A phenylalanine is the only helical residue in a binding site otherwise built from strands and loops. The site belongs to the target, a DUF306 domain-containing protein from Gammaproteobacteria, and the binder is a 63-residue miniprotein. All structures and binding effects here are computed, and only experiments could confirm them.

Target sequence: MNKFLISMLFAVVSISLAYAKNVAPQFSDYPVKAVYTGKTAKLDLSDPSANMFRTRLRDALTQKPDFAGEYVTTMWGCGGGCRVYSFVNKRTGQLLADGFGGEERTEDVIATRPNSRLLVTQEEHMDQNYTVDKVTTRFYVLEKNRFKLLKTITQPTSKTQ

Starting binder sequence: MSISEEQVRLVKEALEESGFRDVDVYPSSSSDPSVAFVRISGQDYVAIVFSDELLLAPRRRRR

Here is the predicted structure of the unmutated complex.
């Protein structure tokens, strides 16, 4: 029986062939002991960023964990297509000090799992004509409250305008 | 058959077996078979190949 896993807006399909051994870092290689199901903590406003975005972060705390056992992934715009990705802990109410995005970082979080410390991002690169000519996929693991880069794959696009 | 051609066939077959239709898989110039470009019914994706699953991440449309 195939298991169907949905993260964000993506479909997941199982592959069982031998060539799958040359594959991406696995979500199952970076497990957590348990996904948090306890009482949701009040947002910890001692972080100035948590206070500044408290309405969005309080809304995020109403959701089930979607990353690394205890975190909810949040995203907000920062102008002109800029996006910021942050992670709020349901057990502690604390905002993780590390994140993705911002004005100088066009990296989007594209996949997480509630039971895994692995996180996948994607960044599109543009040429001087504003045509996407490369896509970079990155794999990170959350360790000691920071993201450690595991693997980077950059591909030229198969098509131009 | 090259590794990229085998990757194309494996990804296409997996998607079709899962019920997707109008699947086109594009060869990558990358030496890493973990990622492929895919078009399904006019929508573009990056396909990430895990050991027991395939993740589709949407790409920006060309038009």
């Amino acid at each position: 029986m195939n298991k169907f896993l949905i993260s964000m807006l993506f479909a997941v399909v199982s592959i069982s062939l031998a060539y799958a051994k040359n594959v991406a870092p696995q979500f199952s290689d970076y497990p957590v002991k348990a996904v948090y199901t306890g009482k949701t903590a009040k947002l910890d406003l001692s972080d100035p960023s948590a206070n500044m975005f408290r309405t969005r972060l309080r809304d995020a705390l109403t959701q089930k964990p979607d990353f690394a056992g205890e975190y909810v992934t949040t995203m907000w715009g920062c102008g002109g297509g800029c996006r910021v990705y942050s992670f709020v802990n349901k057990r502690t109410g604390q905002l993780l000090a590390d994140g993705f995005g911002g004005e100088e970082r066009t990296e989007d979080v594209i996949a997480t799992r509630p039971n895994s410390r692995l996180l996948v991002t994607q960044e599109e690169h543009m040429d001087q004509n504003y045509t996407v000519d490369k896509v970079t996929t990155r794999f990170y693991v959350l360790e000691k409250n920071r993201f450690k880069l595991l693997k980077t794959i950059t591909q030229p696009t198969s098509k131009t305008q | 058959m090259s590794i990229s051609e085998e990757q194309v066939r494996l990804v296409k077959e997996a998607l079709e077996e899962s019920g997707f239709r109008d699947v086109d898989v594009y060869p990558s110039s990358s030496s890493d078979p973990s990622v492929a470009f895919v078009r399904i019914s006019g929508q573009d994706y990056v396909a990430i190949v895990f050991s027991d699953e395939l993740l589709l991440a949407p790409r920006r449309r060309r038009r």

Each trial edits the reference, the best design up to that point, which is initially the starting binder.

## Trial 1

With Leu56Arg and Arg59Tyr, the binder is predicted to bind far worse. In the reference, Leu56 of the fourth strand shares a backbone hydrogen bond with target Ala11, while the loop residue Arg59 grazes target Glu124 and Thr157. The variant cannot be placed reliably, so its contacts are unknown and neither edit can be singled out. Both are dropped.

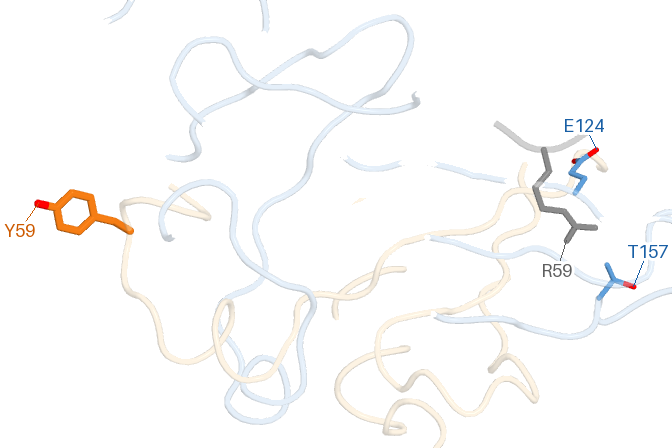
Arg59Tyr laid onto the earlier pose beside target Glu124 and Thr157, with the old side chain gray, the new one orange and target residues blue. Throughout, dashed lines are the polar contacts of just the one model drawn; the description keeps to bonds found in a majority of the models.

## Trial 2

Leu15Arg is predicted to be harmful. Leu15, in the binder's helix, rests against target Val13, whereas the arginine variant has no dependable pose. A charged side chain probably suits this nonpolar contact poorly, and leucine stays.

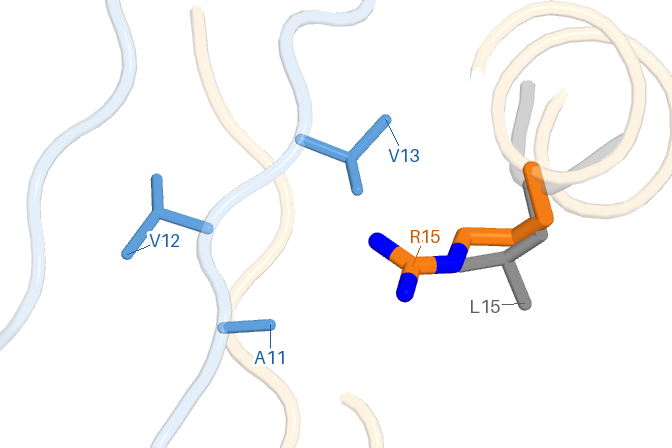
Leu15Arg laid onto the earlier pose near target Ala11, Val12 and Val13.

## Trial 3

Gln43Arg is computed to be favorable. Neither side chain at this third-strand position makes lasting contact with the target, so the contacts do not explain the gain. The variant becomes the reference.

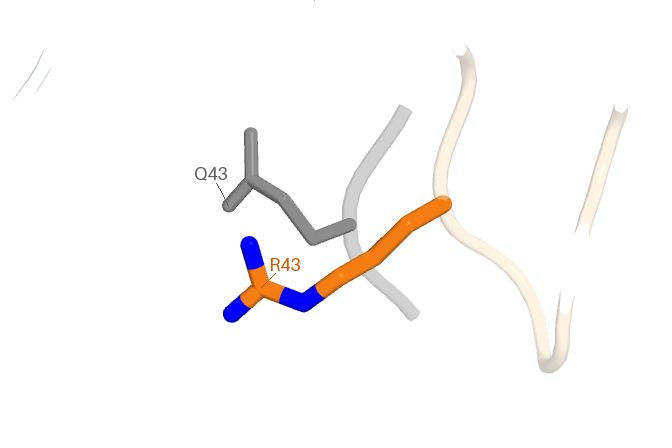
Gln43Arg, with no target residue close enough to be drawn.

## Trial 4

Phe20Tyr and Leu55Ile together reduce predicted binding. The binder's loop residue Phe20 lies against target Ile15, a contact tyrosine does not maintain. Leu55, in the fourth strand, packs against target Val12 and Ser14, but isoleucine only brushes Phe27, Ala111 and Arg113.

The pose shifts, and the binder's helix loses contacts with target Ile15, Ala20 and Asn22. New hydrogen bonds from binder Ser34 to the target backbone apparently do not compensate. Either edit could be responsible, and neither is kept.

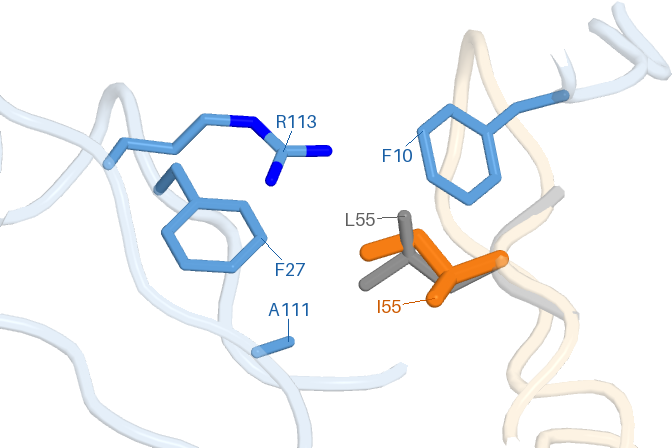
Leu55Ile, with the old binder laid onto the new pose, near target Phe10, Phe27, Ala111 and Arg113.

## Trial 5

The combination of Phe20Tyr, Phe37Val and Leu54Gln is predicted to be very harmful. In the reference, binder Phe37 reaches from the second strand across target Val135, Gln155, Pro156 and Thr157. Binder Leu54 pairs its backbone with target Ile15 and packs against Ile15 and Leu17, while binder Phe20 also touches that isoleucine.

No reliable pose emerges for the variant. Shrinking one hydrophobic side chain and making two others more polar plausibly removes too much packing, although the effects cannot be separated. The reference stands.

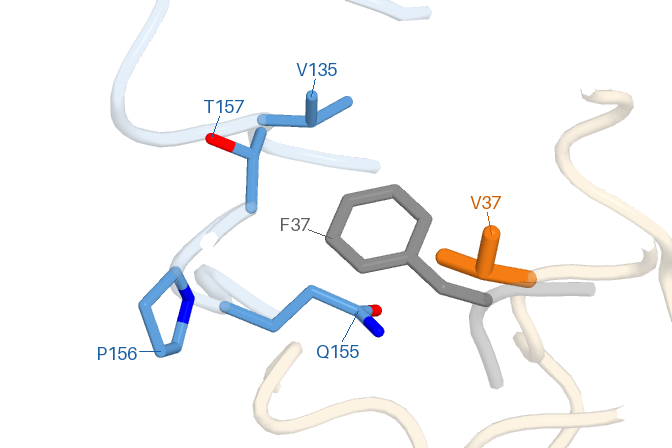
Phe37Val laid onto the earlier pose beside target Val135, Gln155, Pro156 and Thr157.

## Trial 6

Predicted binding is improved by Val46Asn with Arg60Gln. Valine in the binder's third strand merely packs against target Gln122. Asparagine hydrogen-bonds to both Gln122 and Glu124 and also contacts Val135, so its amide appears well matched to this partly polar patch.

In the binder's tail, Arg60 forms a salt bridge with target Asp108 but sits close to the like charge of target Arg83. Neutral glutamine gives up both interactions, packs against target Phe10 and retains the backbone hydrogen bond to Glu124. Added hydrogen bonding and relieved repulsion may each contribute. Both edits enter the reference.

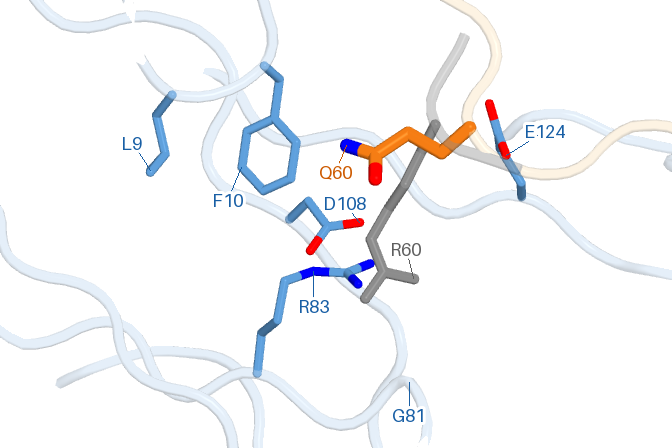
Arg60Gln among target Phe10, Arg83, Asp108 and Glu124.

## Trial 7

Phe50Met is computed to be strongly unfavorable. From a binder loop, Phe50 contacts target Ala24, Gln26, Phe27 and Phe139. The methionine variant cannot be positioned with confidence, which suggests that this reference depends on the ring's broad packing. The edit is not adopted.

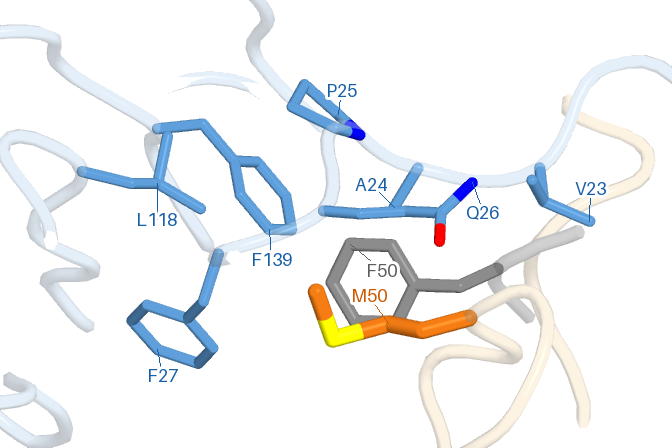
Phe50Met near target Ala24, Gln26, Phe27 and Phe139.

## Trial 8

A variant carrying Leu15Ile, Phe20Tyr and Phe50Met is predicted to bind better. Isoleucine in the binder's helix preserves leucine's contact with target Ile15. Binder Tyr20 only skims target Val13 and Ile15, and Met50 keeps target Gln26 and Phe27 while giving up Ala24 and Phe139.

These thinner contacts do not account for the gain. Because Phe50Met alone is strongly unfavorable in the prediction, its effect seems to depend on the accompanying edits. All three are carried forward.

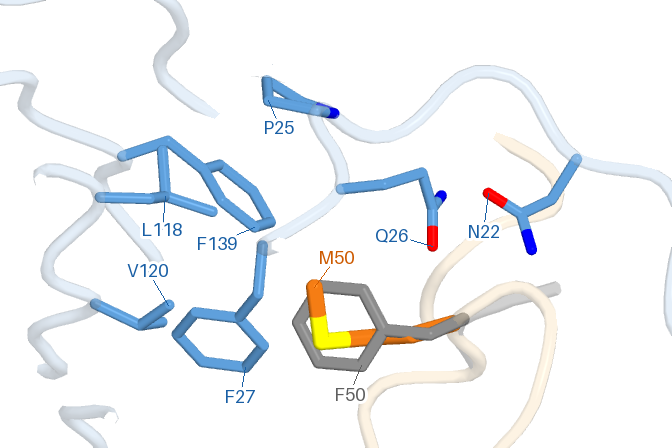
Phe50Met near target Gln26, Phe27, Leu118 and Phe139.

## Trial 9

Asn46Thr sharply reduces predicted binding. Threonine still hydrogen-bonds to target Gln122, but loses asparagine's bond to Glu124 and its packing against Gln122 and Val135. Binder Ala36 also loses its backbone hydrogen bond to target Gln155. Polarity alone seems insufficient here: the longer amide reaches both polar partners, which neither threonine nor the original valine does. Asparagine is retained.

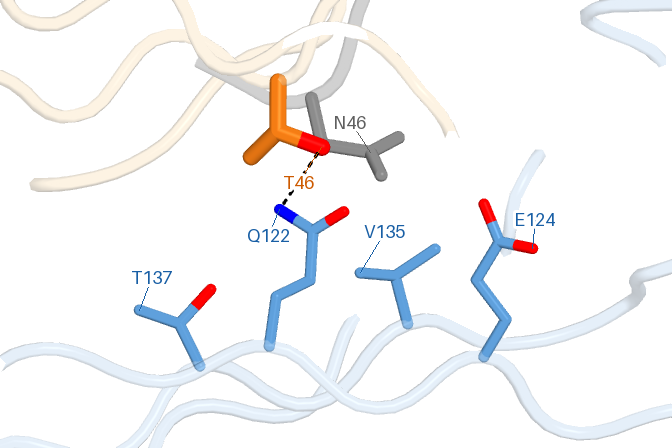
Asn46Thr beside target Gln122, Glu124, Val135 and Thr137.

## Trial 10

Leu54Val is predicted to be harmless. Like leucine, valine pairs its backbone with target Ile15 and packs against Ile15 and Leu17, while binder Val11 gains a contact with Leu17. A smaller aliphatic side chain that suits a strand appears sufficient. With no clear gain, the reference keeps leucine.

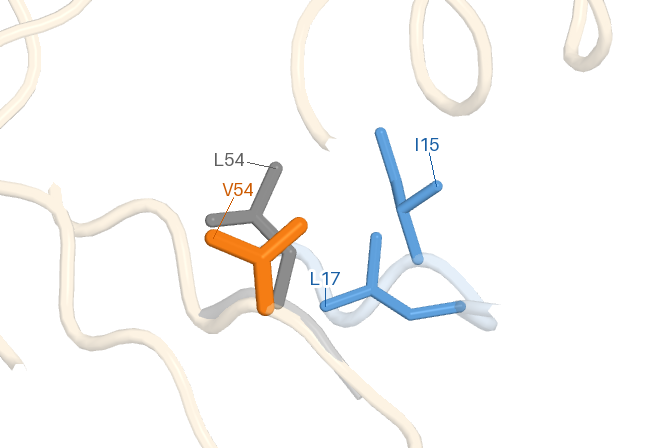
Leu54Val against target Ile15 and Leu17.

## Trial 11

Val49Ile is predicted to bind much worse. Valine, in the binder's third strand, lightly touches target Leu17, Ala20, Asn22 and Ala24, while isoleucine grazes only Leu17. Binder Asp52 loses its backbone pairing with target Leu17, and binder Leu54 gains one with target Val13. In this sequence, the extra carbon may disturb how the two chains line up. Valine stays.

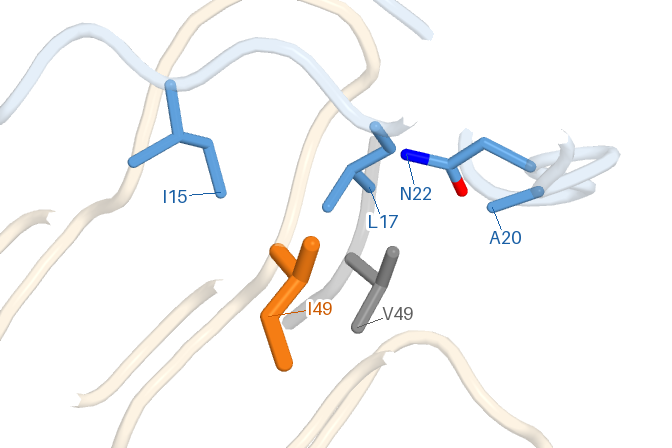
Val49Ile near target Ile15, Leu17, Ala20 and Asn22.

## Trial 12

Arg59Ala is computed to be unfavorable. Arginine in the binder's tail packs against target Val132, whereas alanine makes only glancing contact with Val132, Glu124 and Thr157. Binder Asn46 also loses its hydrogen bond to target Gln122, and binder Phe37 leaves target Val135. Arginine may help seat this end of the interface, and it is kept.

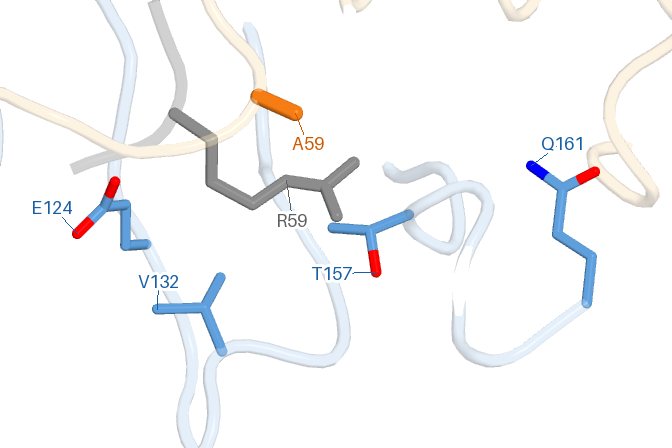
Arg59Ala near target Glu124, Val132, Thr157 and Gln161.

## Trial 13

Predicted binding falls with Tyr26Trp. Neither ring at this first-strand position holds a steady contact with the target, so the effect is probably indirect. A few contacts appear elsewhere, but binder Ile15, Phe37 and Asp52 lose their respective links to target Ile15, Val135 and Leu17. The edit is discarded.

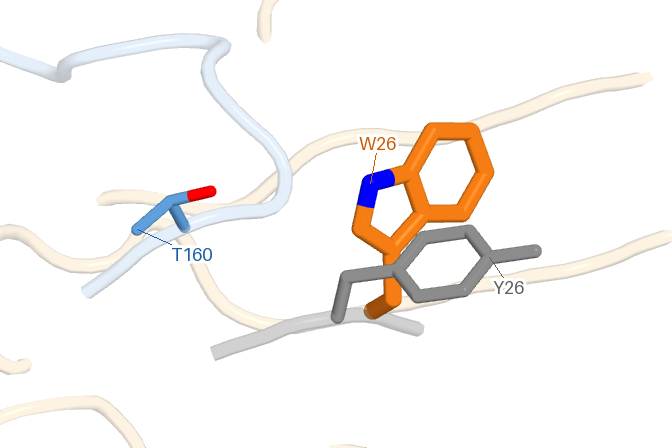
Tyr26Trp near target Thr160.

## Trial 14

The reversion Tyr20Phe is predicted to be harmful. Tyrosine's faint contact with target Val13 and Ile15 disappears, as do the hydrogen bonds from binder Ser34 and Asp52 to the backbone of target Ala24 and Leu17. This single edit supports tyrosine in the present background, although no direct contact explains the value of its hydroxyl. The reference is unchanged.

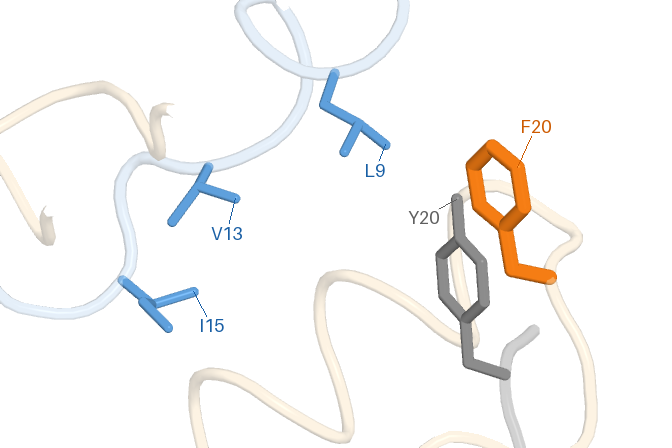
Tyr20Phe near target Leu9, Val13 and Ile15.

## Trial 15

Together, Ser28Gln and Ala36Lys are computed to be highly unfavorable. Both original residues meet target Gln155, loop residue Ser28 by packing and second-strand Ala36 through a backbone hydrogen bond. The variant yields no trustworthy pose. Longer side chains may crowd this close approach, but the loss cannot be assigned to either, and both are left out.

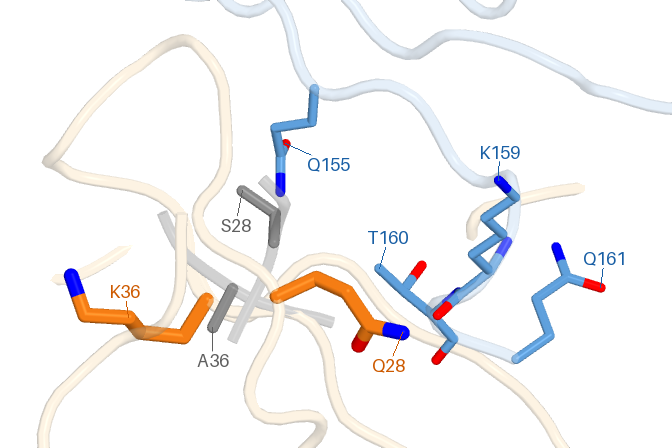
Ser28Gln and Ala36Lys laid onto the earlier pose near target Gln155, Lys159, Thr160 and Gln161.

## Trial 16

With Arg59Lys, predicted binding is greatly reduced. Lysine keeps the charge but loses the packing against target Val132, only skimming Glu124, Thr157 and Gln161. Binder Phe37 and Gln60 also part from target Val135 and Phe10, respectively. Taken with the alanine variant, this suggests that arginine's reach and flat guanidinium group matter more than charge alone. Arginine remains.

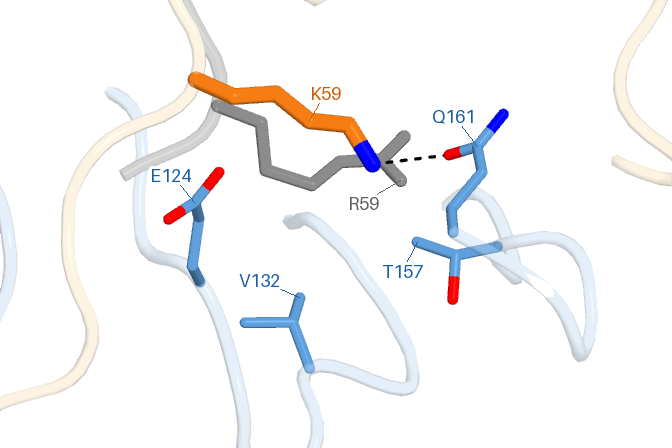
Arg59Lys near target Glu124, Val132, Thr157 and Gln161.

## Trial 17

Val49Ile with Ser51Lys leaves predicted binding essentially unchanged. Isoleucine now keeps valine's light contacts with target Leu17, Ala20, Asn22 and Ala24. In the adjoining binder loop, lysine loses serine's side-chain hydrogen bond to target Gln26 but preserves the backbone bond and packing. Lysine seems to offset the large predicted cost of Val49Ile alone, for reasons the contacts do not reveal. The pair is not carried forward.

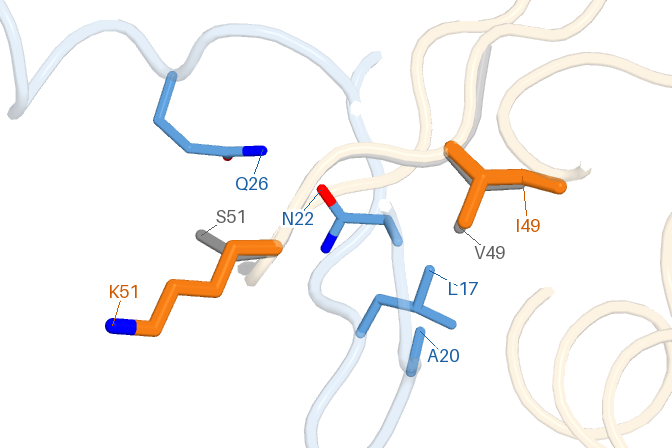
Ser51Lys and Val49Ile beside target Leu17, Ala20, Asn22 and Gln26.

## Trial 18

Leu10Glu with Ser34Leu is predicted to be very harmful. Leu10, in the binder's helix, packs against target Tyr19, which glutamate scarcely reaches. In a binder loop, leucine gains contact with target Ile153 but cannot make serine's hydrogen bond to the backbone of target Ala24. Nearby, binder Asp32 loses its salt bridge with target Lys151. Either mismatch in polarity could contribute, and neither edit is kept.

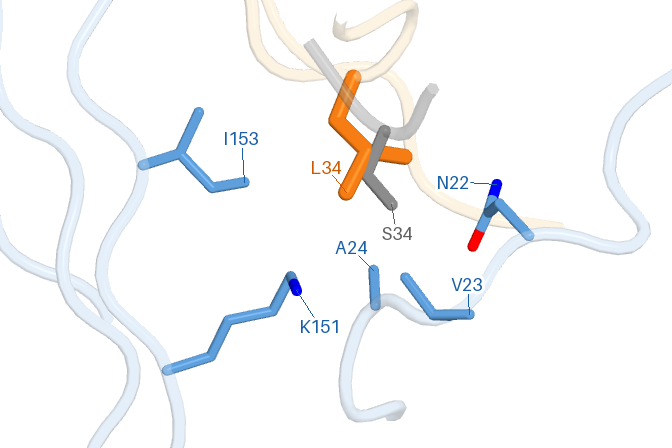
Ser34Leu near target Asn22, Val23, Ala24, Lys151 and Ile153.

## The final design

The best design is the variant from trial 8, carrying Leu15Ile, Phe20Tyr, Gln43Arg, Val46Asn, Phe50Met and Arg60Gln. It is predicted to bind far better than the starting binder, and its interface is modelled with confidence.

Final binder sequence: MSISEEQVRLVKEAIEESGYRDVDVYPSSSSDPSVAFVRISGRDYNAIVMSDELLLAPRQRRR

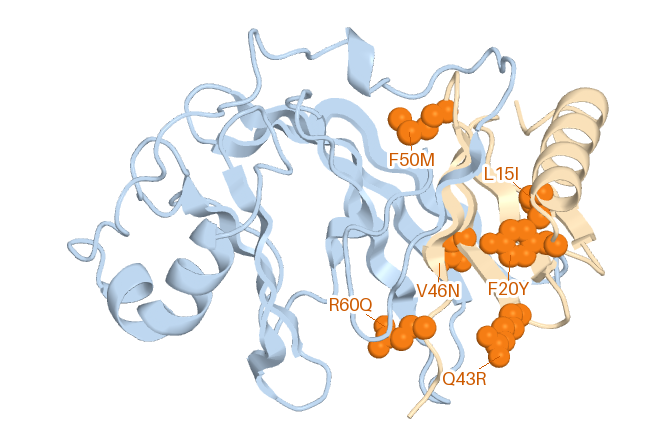
The final complex, with the target pale blue, the binder pale orange and side chains that differ from the start shown as orange spheres.

## What the target wants from a binder

The predictions favor an extended edge in which binder residues 52, 54 and 56 pair their backbones with target Leu17, Ile15 and Val13. Aliphatic side chains suit this stretch: leucine or valine at binder position 54, and leucine or isoleucine at 15.

Further packing comes from binder Phe37, spanning target Val135, Gln155, Pro156 and Thr157, and from a hydrophobic residue at position 50 against target Phe27. Methionine is favored there only in company with binder Ile15 and Tyr20.

At the polar contacts, the predictions favor binder Asn46 bridging target Gln122 and Glu124, and Arg59 lying against target Val132. The best design also has neutral Gln60 in place of an arginine near target Arg83, Ser34 bonded to the backbone of target Ala24, and salt bridges from binder Asp32 and Glu53 to target Lys151 and Arg113. The individual worth of these is untested.

The predictions disfavor arginine at binder position 15, tryptophan at 26 and, as a pair, longer side chains at 28 and 36. Conservative swaps also call for caution, since Asn46Thr, Arg59Lys and Val49Ile each carry a large predicted cost when made alone.